The site on this peroxiredoxin from Candidatus Manganitrophaceae posed a mixed chemical problem: a binder had to cover exposed leucines while accommodating the hydroxyl groups among them and the charges at either edge. The structures and changes in binding described here were all predicted, and none was measured.

The target: MKKMAIIVTRGTHNNFVTVFTMVMAAAVCEMSVRIFFRDEAVYKLSRKKISELNLSEVYRGVENELKKNYEATGMVDLQKVIQDVKSQGDVKLYTCTSSMALAGLTQEALIPEIDEPRGLTSFLLEEMDDADMILSF

The starting design, a 65-residue minibinder: GRPLSAEEIFEQELEQIERHPDGLKEFARILYAHFAEMREPFAGDPRLVALIQRIIRLLERIIAR

The predicted pose of the binder on its target:
């Protein structure tokens, strides 16, 4: 079975939409997916931040239009999207321990859909080394 | 368990890299970029900076092989 490994660095809502659109496609194709969130992406996964519509600067002035599009495609509630992809396929979500330390975040502060905090070295050795596709967002 | 301290986290990263230099050869540049970015955020803690610098030097040796 094919395996996709993803590193997510950017913590904007629109970046997560891009990531989880890719994950949905992978799950439909029966791929296993392993995702490592680092840097600002870990902030976005906190319980406090996951529901914020924080968009890349290029979308300044068109936030309402983009929100309407997300409403039409089910991409406003990212936590629900994550729940759905995990129920559809073999999807595991990991958060970078060094990024969490920098942010002062414990696993309790993160959404419950996160499977495990992990080091980047562990992710590379155990998940990327045998992956068929490696993507970075 | 209990949450690891930042020092324990970077020590574990260093140990894994020390144990797997050949298995990490293809990924050493990714690890280098990652840990190089961590220097500034932790600059206020000399022990963490020293650990990060040890990780970086080890990765430089792996890259050079």

The binder's first two helices lay across two helical stretches of the target, T97 to L102 and L120 to M128, flanked by target residues R38, D39 and D129. Each mutant was made from, and compared with, the best design so far, the working design.

What F10Q+E13N+F27V+L31M did, basically, was cut predicted binding sharply, leaving no reliable pose. The binder's E13 had hydrogen-bonded to the target's T121 side chain and the backbone of L120 and T121, which a shorter, neutral asparagine might not manage. Binder F10 had rested on target S98, and F27 and L31 had shared target L124, so several supports changed at once.

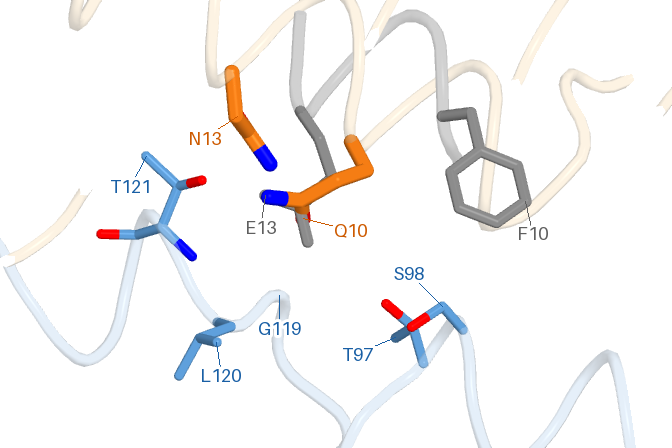
E13N and F10Q overlaid on the earlier pose near target S98, L120 and T121, with old side chains gray, new ones orange and target residues blue. These views use one predicted model apiece and draw its polar contacts as dashes; some don't hold up in repeat predictions, and the text doesn't count them.

Predicted binding with I9F+I30T+E37Y+F42L worsened greatly, and the complex could not be modelled with confidence. Binder I9 had fitted against target T97 and S98, F42 had covered A101 and L102, E37 had paired with R38, and I30 had grazed L120. Crowding at position 9 or lost coverage at 42 could have been responsible.

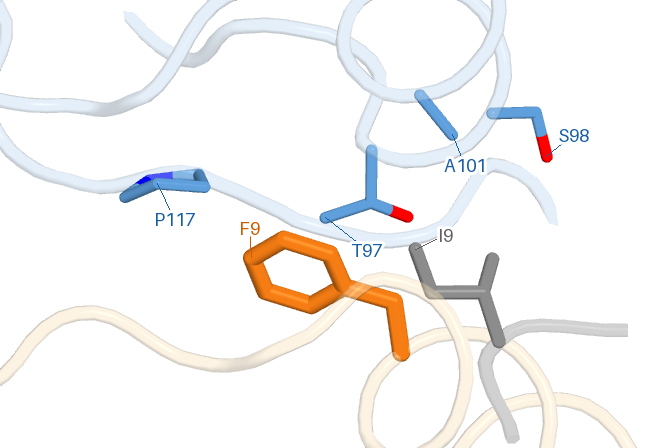
I9F beside target T97, S98 and A101.

Seemingly, the G23R+E37G mutant's predicted affinity was higher than the working design's, and it took over. Binder G23 had hardly reached target L125 and D129, whereas arginine lay along L125, hydrogen-bonded to its backbone and formed a salt bridge with D129. E37G gave up the bridge to target R38 but also removed a negative charge near target D39. Either mutation could have helped.

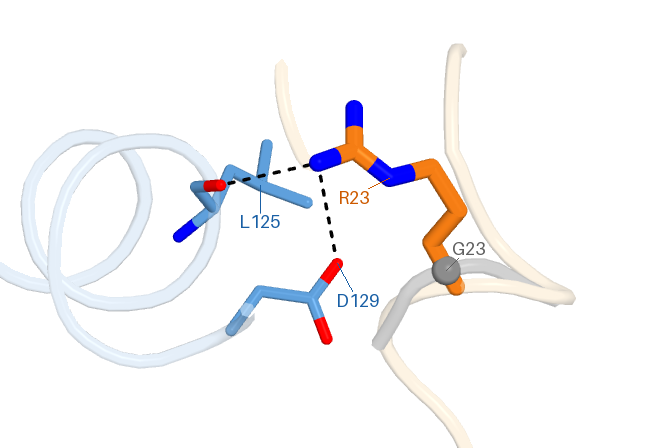
G23R with target L125 and D129.

What F10A+H20G+L24E+P41N did was weaken predicted binding severely, with no dependable pose. Binder L24 had covered target T121 and L125, a largely nonpolar spot where a carboxylate would probably be costly. The other mutations trimmed side chains that had touched target S98 and L125, and put an amide where proline had met L102.

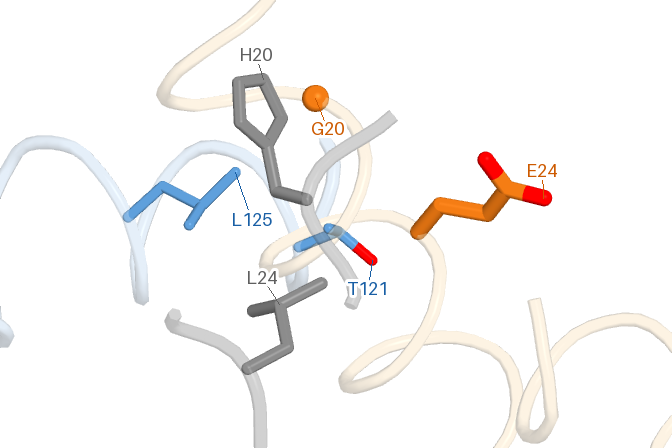
L24E and H20G overlaid on the earlier pose near target T121 and L125.

Modelled binding with E7Q+M38K fell steeply, and the binder's placement became uncertain. Binder M38 had leaned on target S98, while E7 had made no lasting contact. The pair traded a nonpolar contact for a charge and made the binder more positive, but the contacts did not establish a cause.

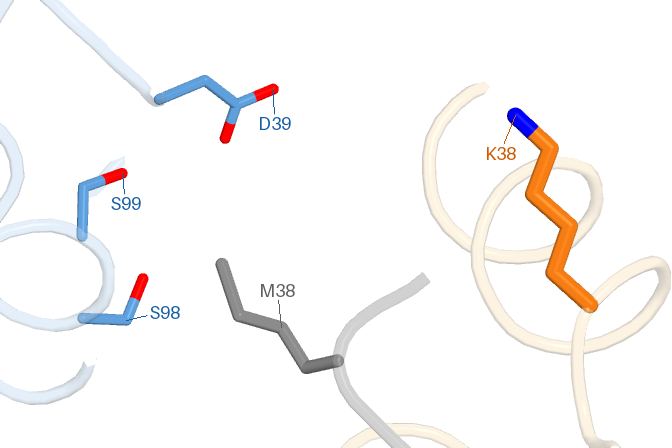
M38K overlaid on the earlier pose near target D39, S98 and S99.

The Q16L+G37E+M38K+L58A mutant's predicted affinity appeared higher, and it became the working design. Binder L16 touched target T121 and S122, where glutamine had by then touched only T121. This time K38 formed a salt bridge with target D39 and a hydrogen bond to S99, so lysine itself could be accommodated. The restored E37 sat near D39 again, binder H34 lost its bond to target S98, and position 58 stayed off the interface. Having K38 nearby may have eased the repulsion between E37 and D39.

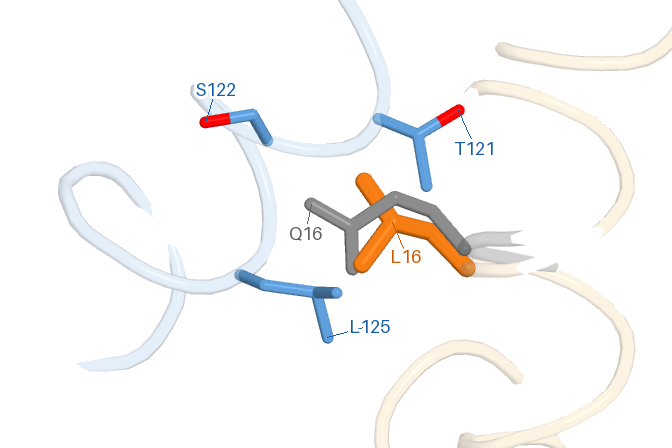
Q16L with target T121, S122 and L125.

What L16Q+L24Y+F27P+P41D did was lower predicted binding drastically, and no trustworthy pose emerged. Binder F27 had spanned target L124, M128 and D129, and proline would both remove that ring and probably distort the second helix. The mutant also changed both leucines over target T121 and put a charge beside L102.

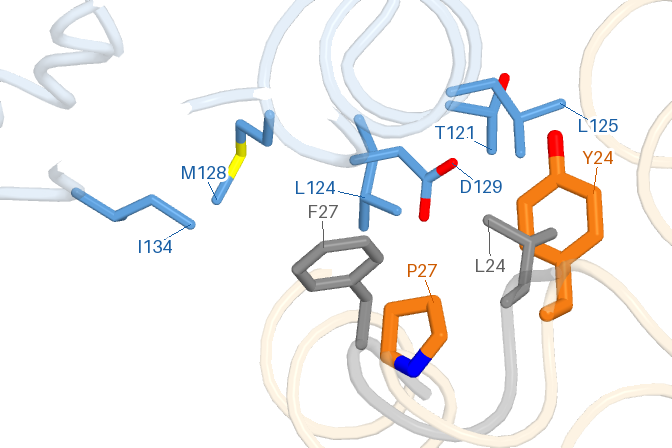
L24Y and F27P near target L124, L125 and M128.

Computed binding with E13S+L16Q+L24T+E37I became much worse, without a settled pose. Serine was probably too short to reproduce binder E13's hydrogen bonds to target L120 and T121, and threonine offered less surface to L125 than L24 had. Glutamine at 16 and removal of the acid at 37 had both occurred in earlier working designs, making them weaker suspects.

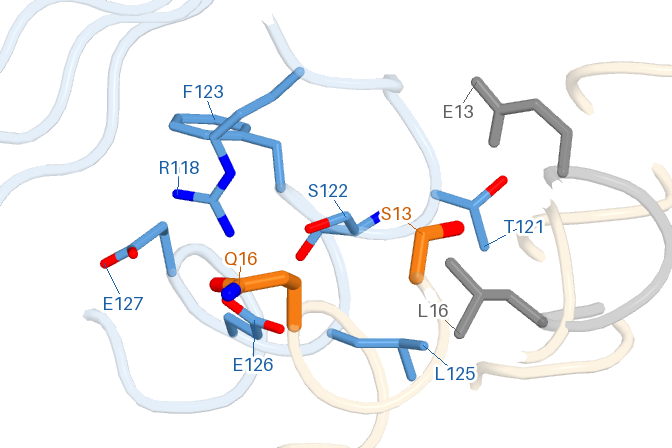
E13S and L16Q overlaid on the earlier pose near target T121, S122 and L125.

Against the working design, the H20N+L31Q+A33E+L59V mutant's predicted affinity was higher, and all four mutations were kept. Binder L31 had lain against target L120, T121 and L124. Glutamine retained the L124 contact and hydrogen-bonded to T121, plausibly satisfying a polar group amid nonpolar surface. Binder N20 touched target L125 as histidine had, and L24 extended to L124. Positions 33 and 59 made no steady contact, although indirect contributions could not be excluded.

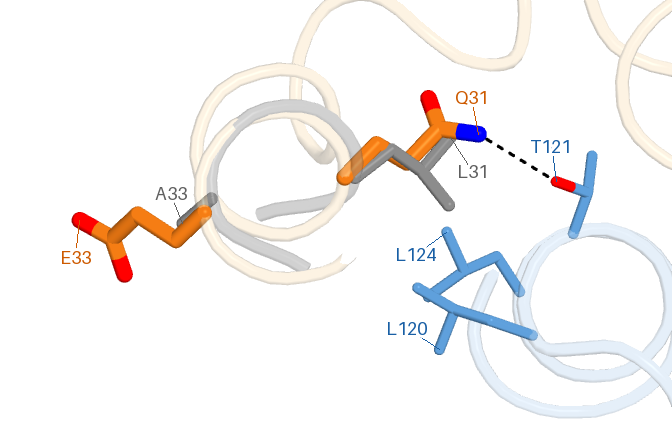
L31Q and A33E with target L120, T121 and L124.

What L24A+Q31K+F35G+E37A did was reduce predicted binding heavily, leaving the pose unresolved. Alanine could hardly cover target T121, L124 and L125 as binder L24 had, and lysine put a charge where Q31 had bonded to T121. Binder F35 had only brushed the target, but glycine could have loosened its helix. E37A removed an acid that in this working design paired with target R38.

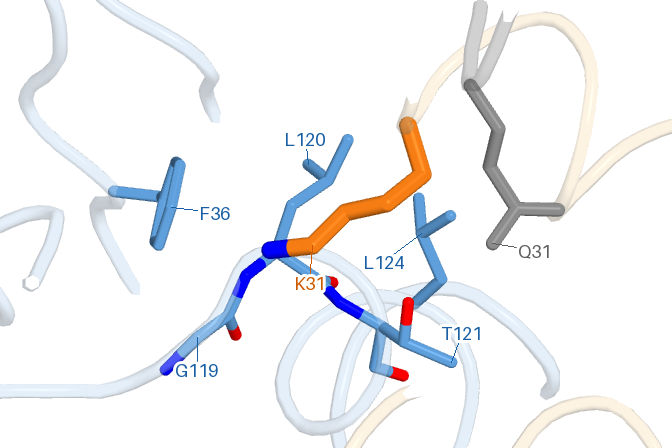
Q31K overlaid on the earlier pose near target L120, T121 and L124.

Predicted binding with L16Y+N20V dropped a long way, and no convincing complex was found. Binder L16 now touched target T121, S122 and L125, and loop residue N20 also met L125. Tyrosine may have been too bulky, or the branched valine may have strained the turn between the helices.

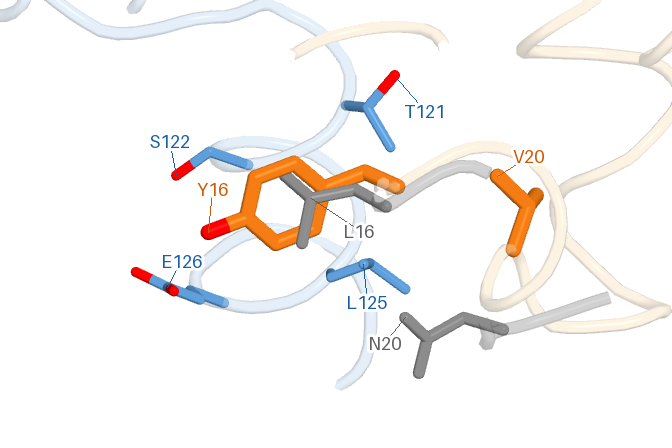
L16Y and N20V near target T121, S122 and L125.

The E13M+Q31L mutant's predicted affinity seemed far lower, and its pose was unreliable. Both mutations removed hydrogen-bonding partners of target T121. Leucine at 31 had served in earlier working designs, so suspicion fell mainly on methionine, which could not replace the binder carboxylate's bonds to the backbone of target L120 and T121.

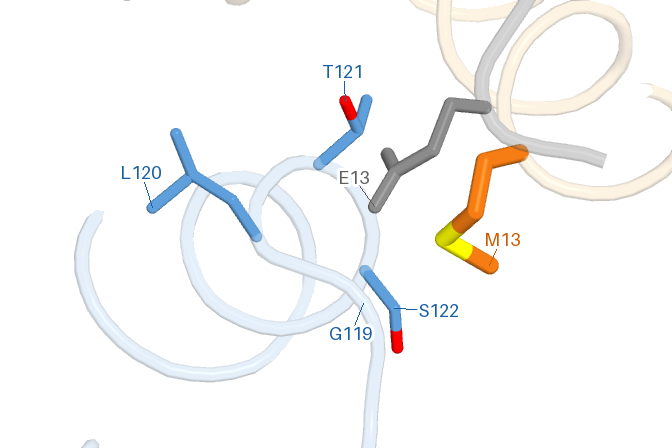
E13M overlaid on the earlier pose near target G119, L120 and T121.

What I9L+F10H+L24F+H34L did was diminish predicted binding greatly, with no clear placement of the binder. Its I9 and F10 had sat against target S98, L24 against T121, L124 and L125, and H34 against L120 while bonding to R38. Leucine could not supply that bond, and the other mutations altered shape or polarity, but their effects were inseparable.

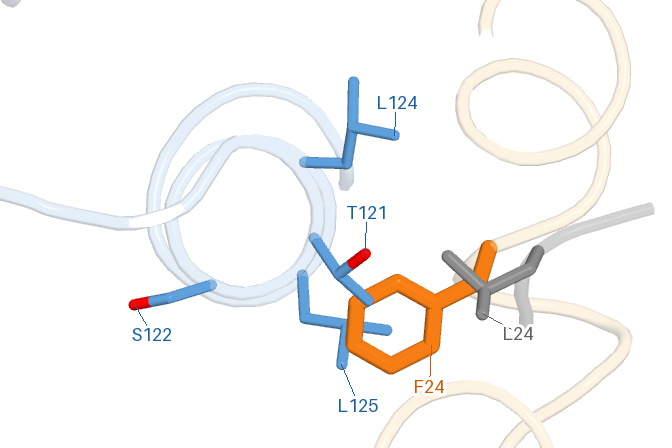
L24F overlaid on the earlier pose near target T121, L124 and L125.

Modelled binding with I17E alone worsened dramatically, and a credible pose was lost. Binder I17 had rested against target T121, which was also surrounded by binder E13, L16, L24 and Q31. A second carboxylate there would probably be partly buried and close to E13, so this modest contact seemed to need a nonpolar side chain.

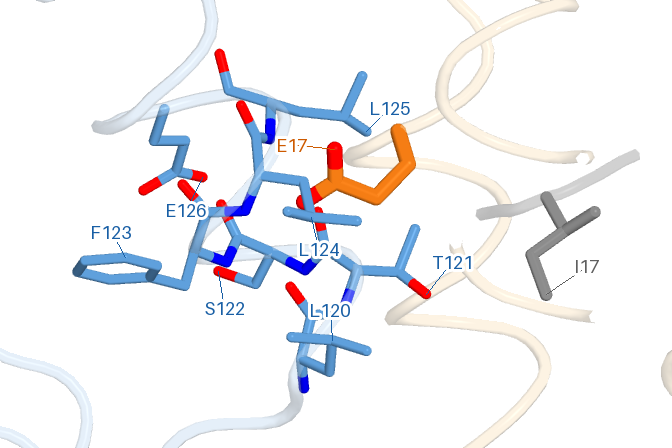
I17E overlaid on the earlier pose near target L120, T121 and S122.

The F10Y mutant's predicted affinity was much lower than the working design's. Tyrosine still touched target S98, as phenylalanine had, but binder L16 lost contact with target L125 and K38 lost its hydrogen bond to S99. The extra hydroxyl may have nudged the binder out of position, though these small changes did not fully explain so large a drop.

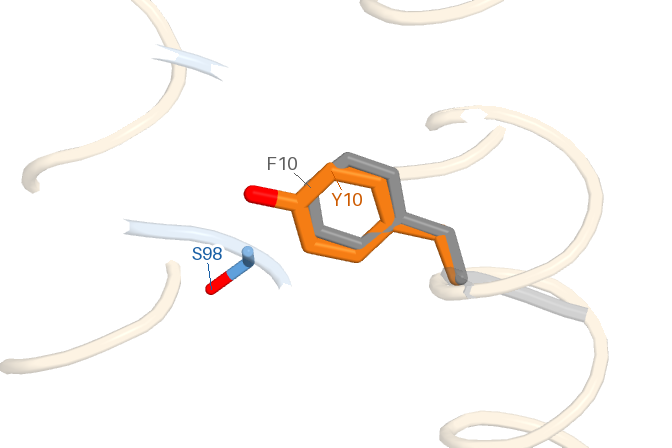
F10Y against target S98.

What P41A did, basically, was boost predicted binding, and it was carried forward. Alanine touched target L102 just as proline had, while binder K38 gained a contact with target S98. Since alanine restores a backbone amide hydrogen, the end of the second helix may have settled more comfortably while staying small and nonpolar against L102.

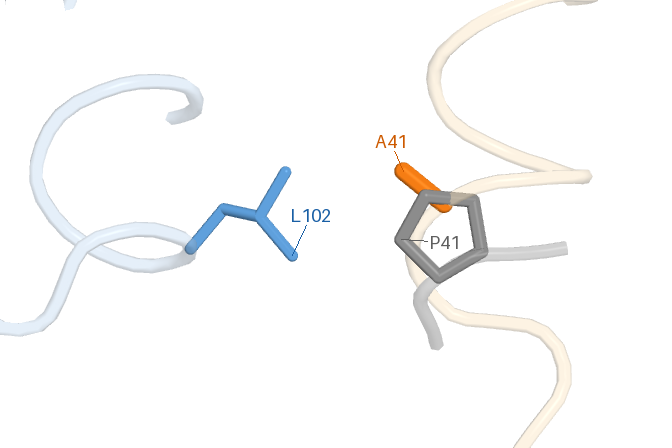
P41A against target L102.

Computed binding with F10L+N20G+I30M+K38N deteriorated badly, and the pose was no longer dependable. Asparagine lacked the charge and reach with which binder K38 had engaged target D39, S98 and S99. The mutant also lost the ring over S98 and the loop side chain at L125, and changed I30, which had skimmed target I7, L120 and M128.

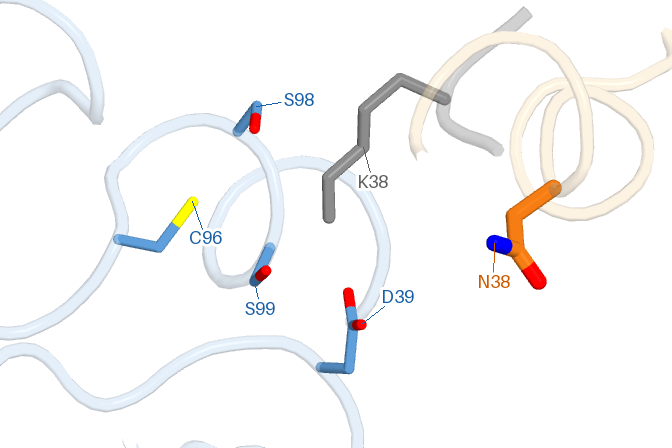
K38N overlaid on the earlier pose near target D39, S98 and S99.

Seemingly, the N20G+L24Y+F27L+K38E mutant's predicted affinity was far lower, although it kept a pose. Binder G20 no longer touched target L125, Y24 held L124 and L125 but lost T121, and L27 held L124 and M128 but lost D129. Binder E38 bonded to target S98 in place of lysine's links to D39 and S99, and R23 let go of L125. Gains elsewhere, including a bridge from binder E37 to target R38, apparently did not make up for the losses and the extra acid near D39.

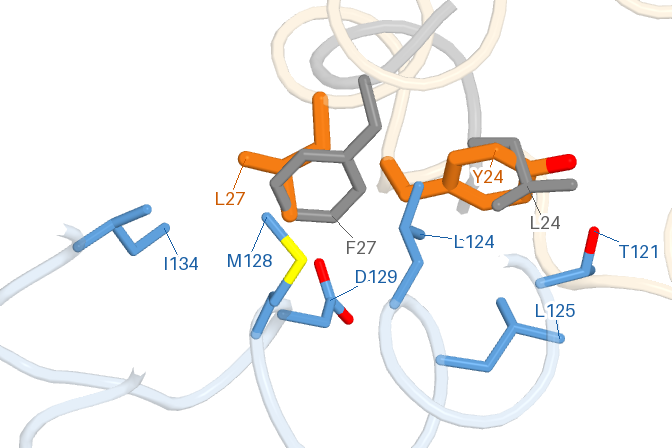
F27L and L24Y with target T121, L124, L125, M128 and D129.

The best design overall was the one reached with P41A, carrying Q16L+H20N+G23R+L31Q+A33E+M38K+P41A+L58A+L59V relative to the start. Its predicted binding was far better than the starting design's, and its interface was modelled with confidence.

Its sequence: GRPLSAEEIFEQELELIERNPDRLKEFARIQYEHFAEKREAFAGDPRLVALIQRIIRAVERIIAR

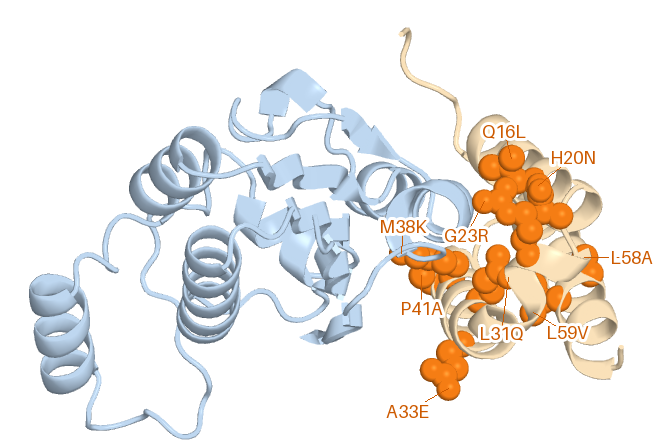
The final complex, with the target pale blue, the binder pale orange and side chains that differ from the start as orange spheres.

Taken together, the predictions favored a binder that enclosed target T121 with both polar and nonpolar groups: glutamate at 13 for the hydroxyl and nearby backbone, glutamine at 31 for another hydrogen bond, and aliphatic residues at 16, 17 and 24. Binder L24 and F27 covered the patch formed by target L124, L125 and M128, with N20 at its rim. At the other target helix, they favored I9 and F10 over S98, and a small alanine at 41 beside F42 over L102. At the edges, binder R23 and K38 answered target D129 and D39, and H34 bonded to target R38.

The clearest things to avoid, from single mutations, were an acid at binder position 17 and a tyrosine at 10. Every replacement of E13, L24 or F27 also came with much weaker predicted binding, but always alongside other mutations, so the case for keeping those three was suggestive rather than conclusive.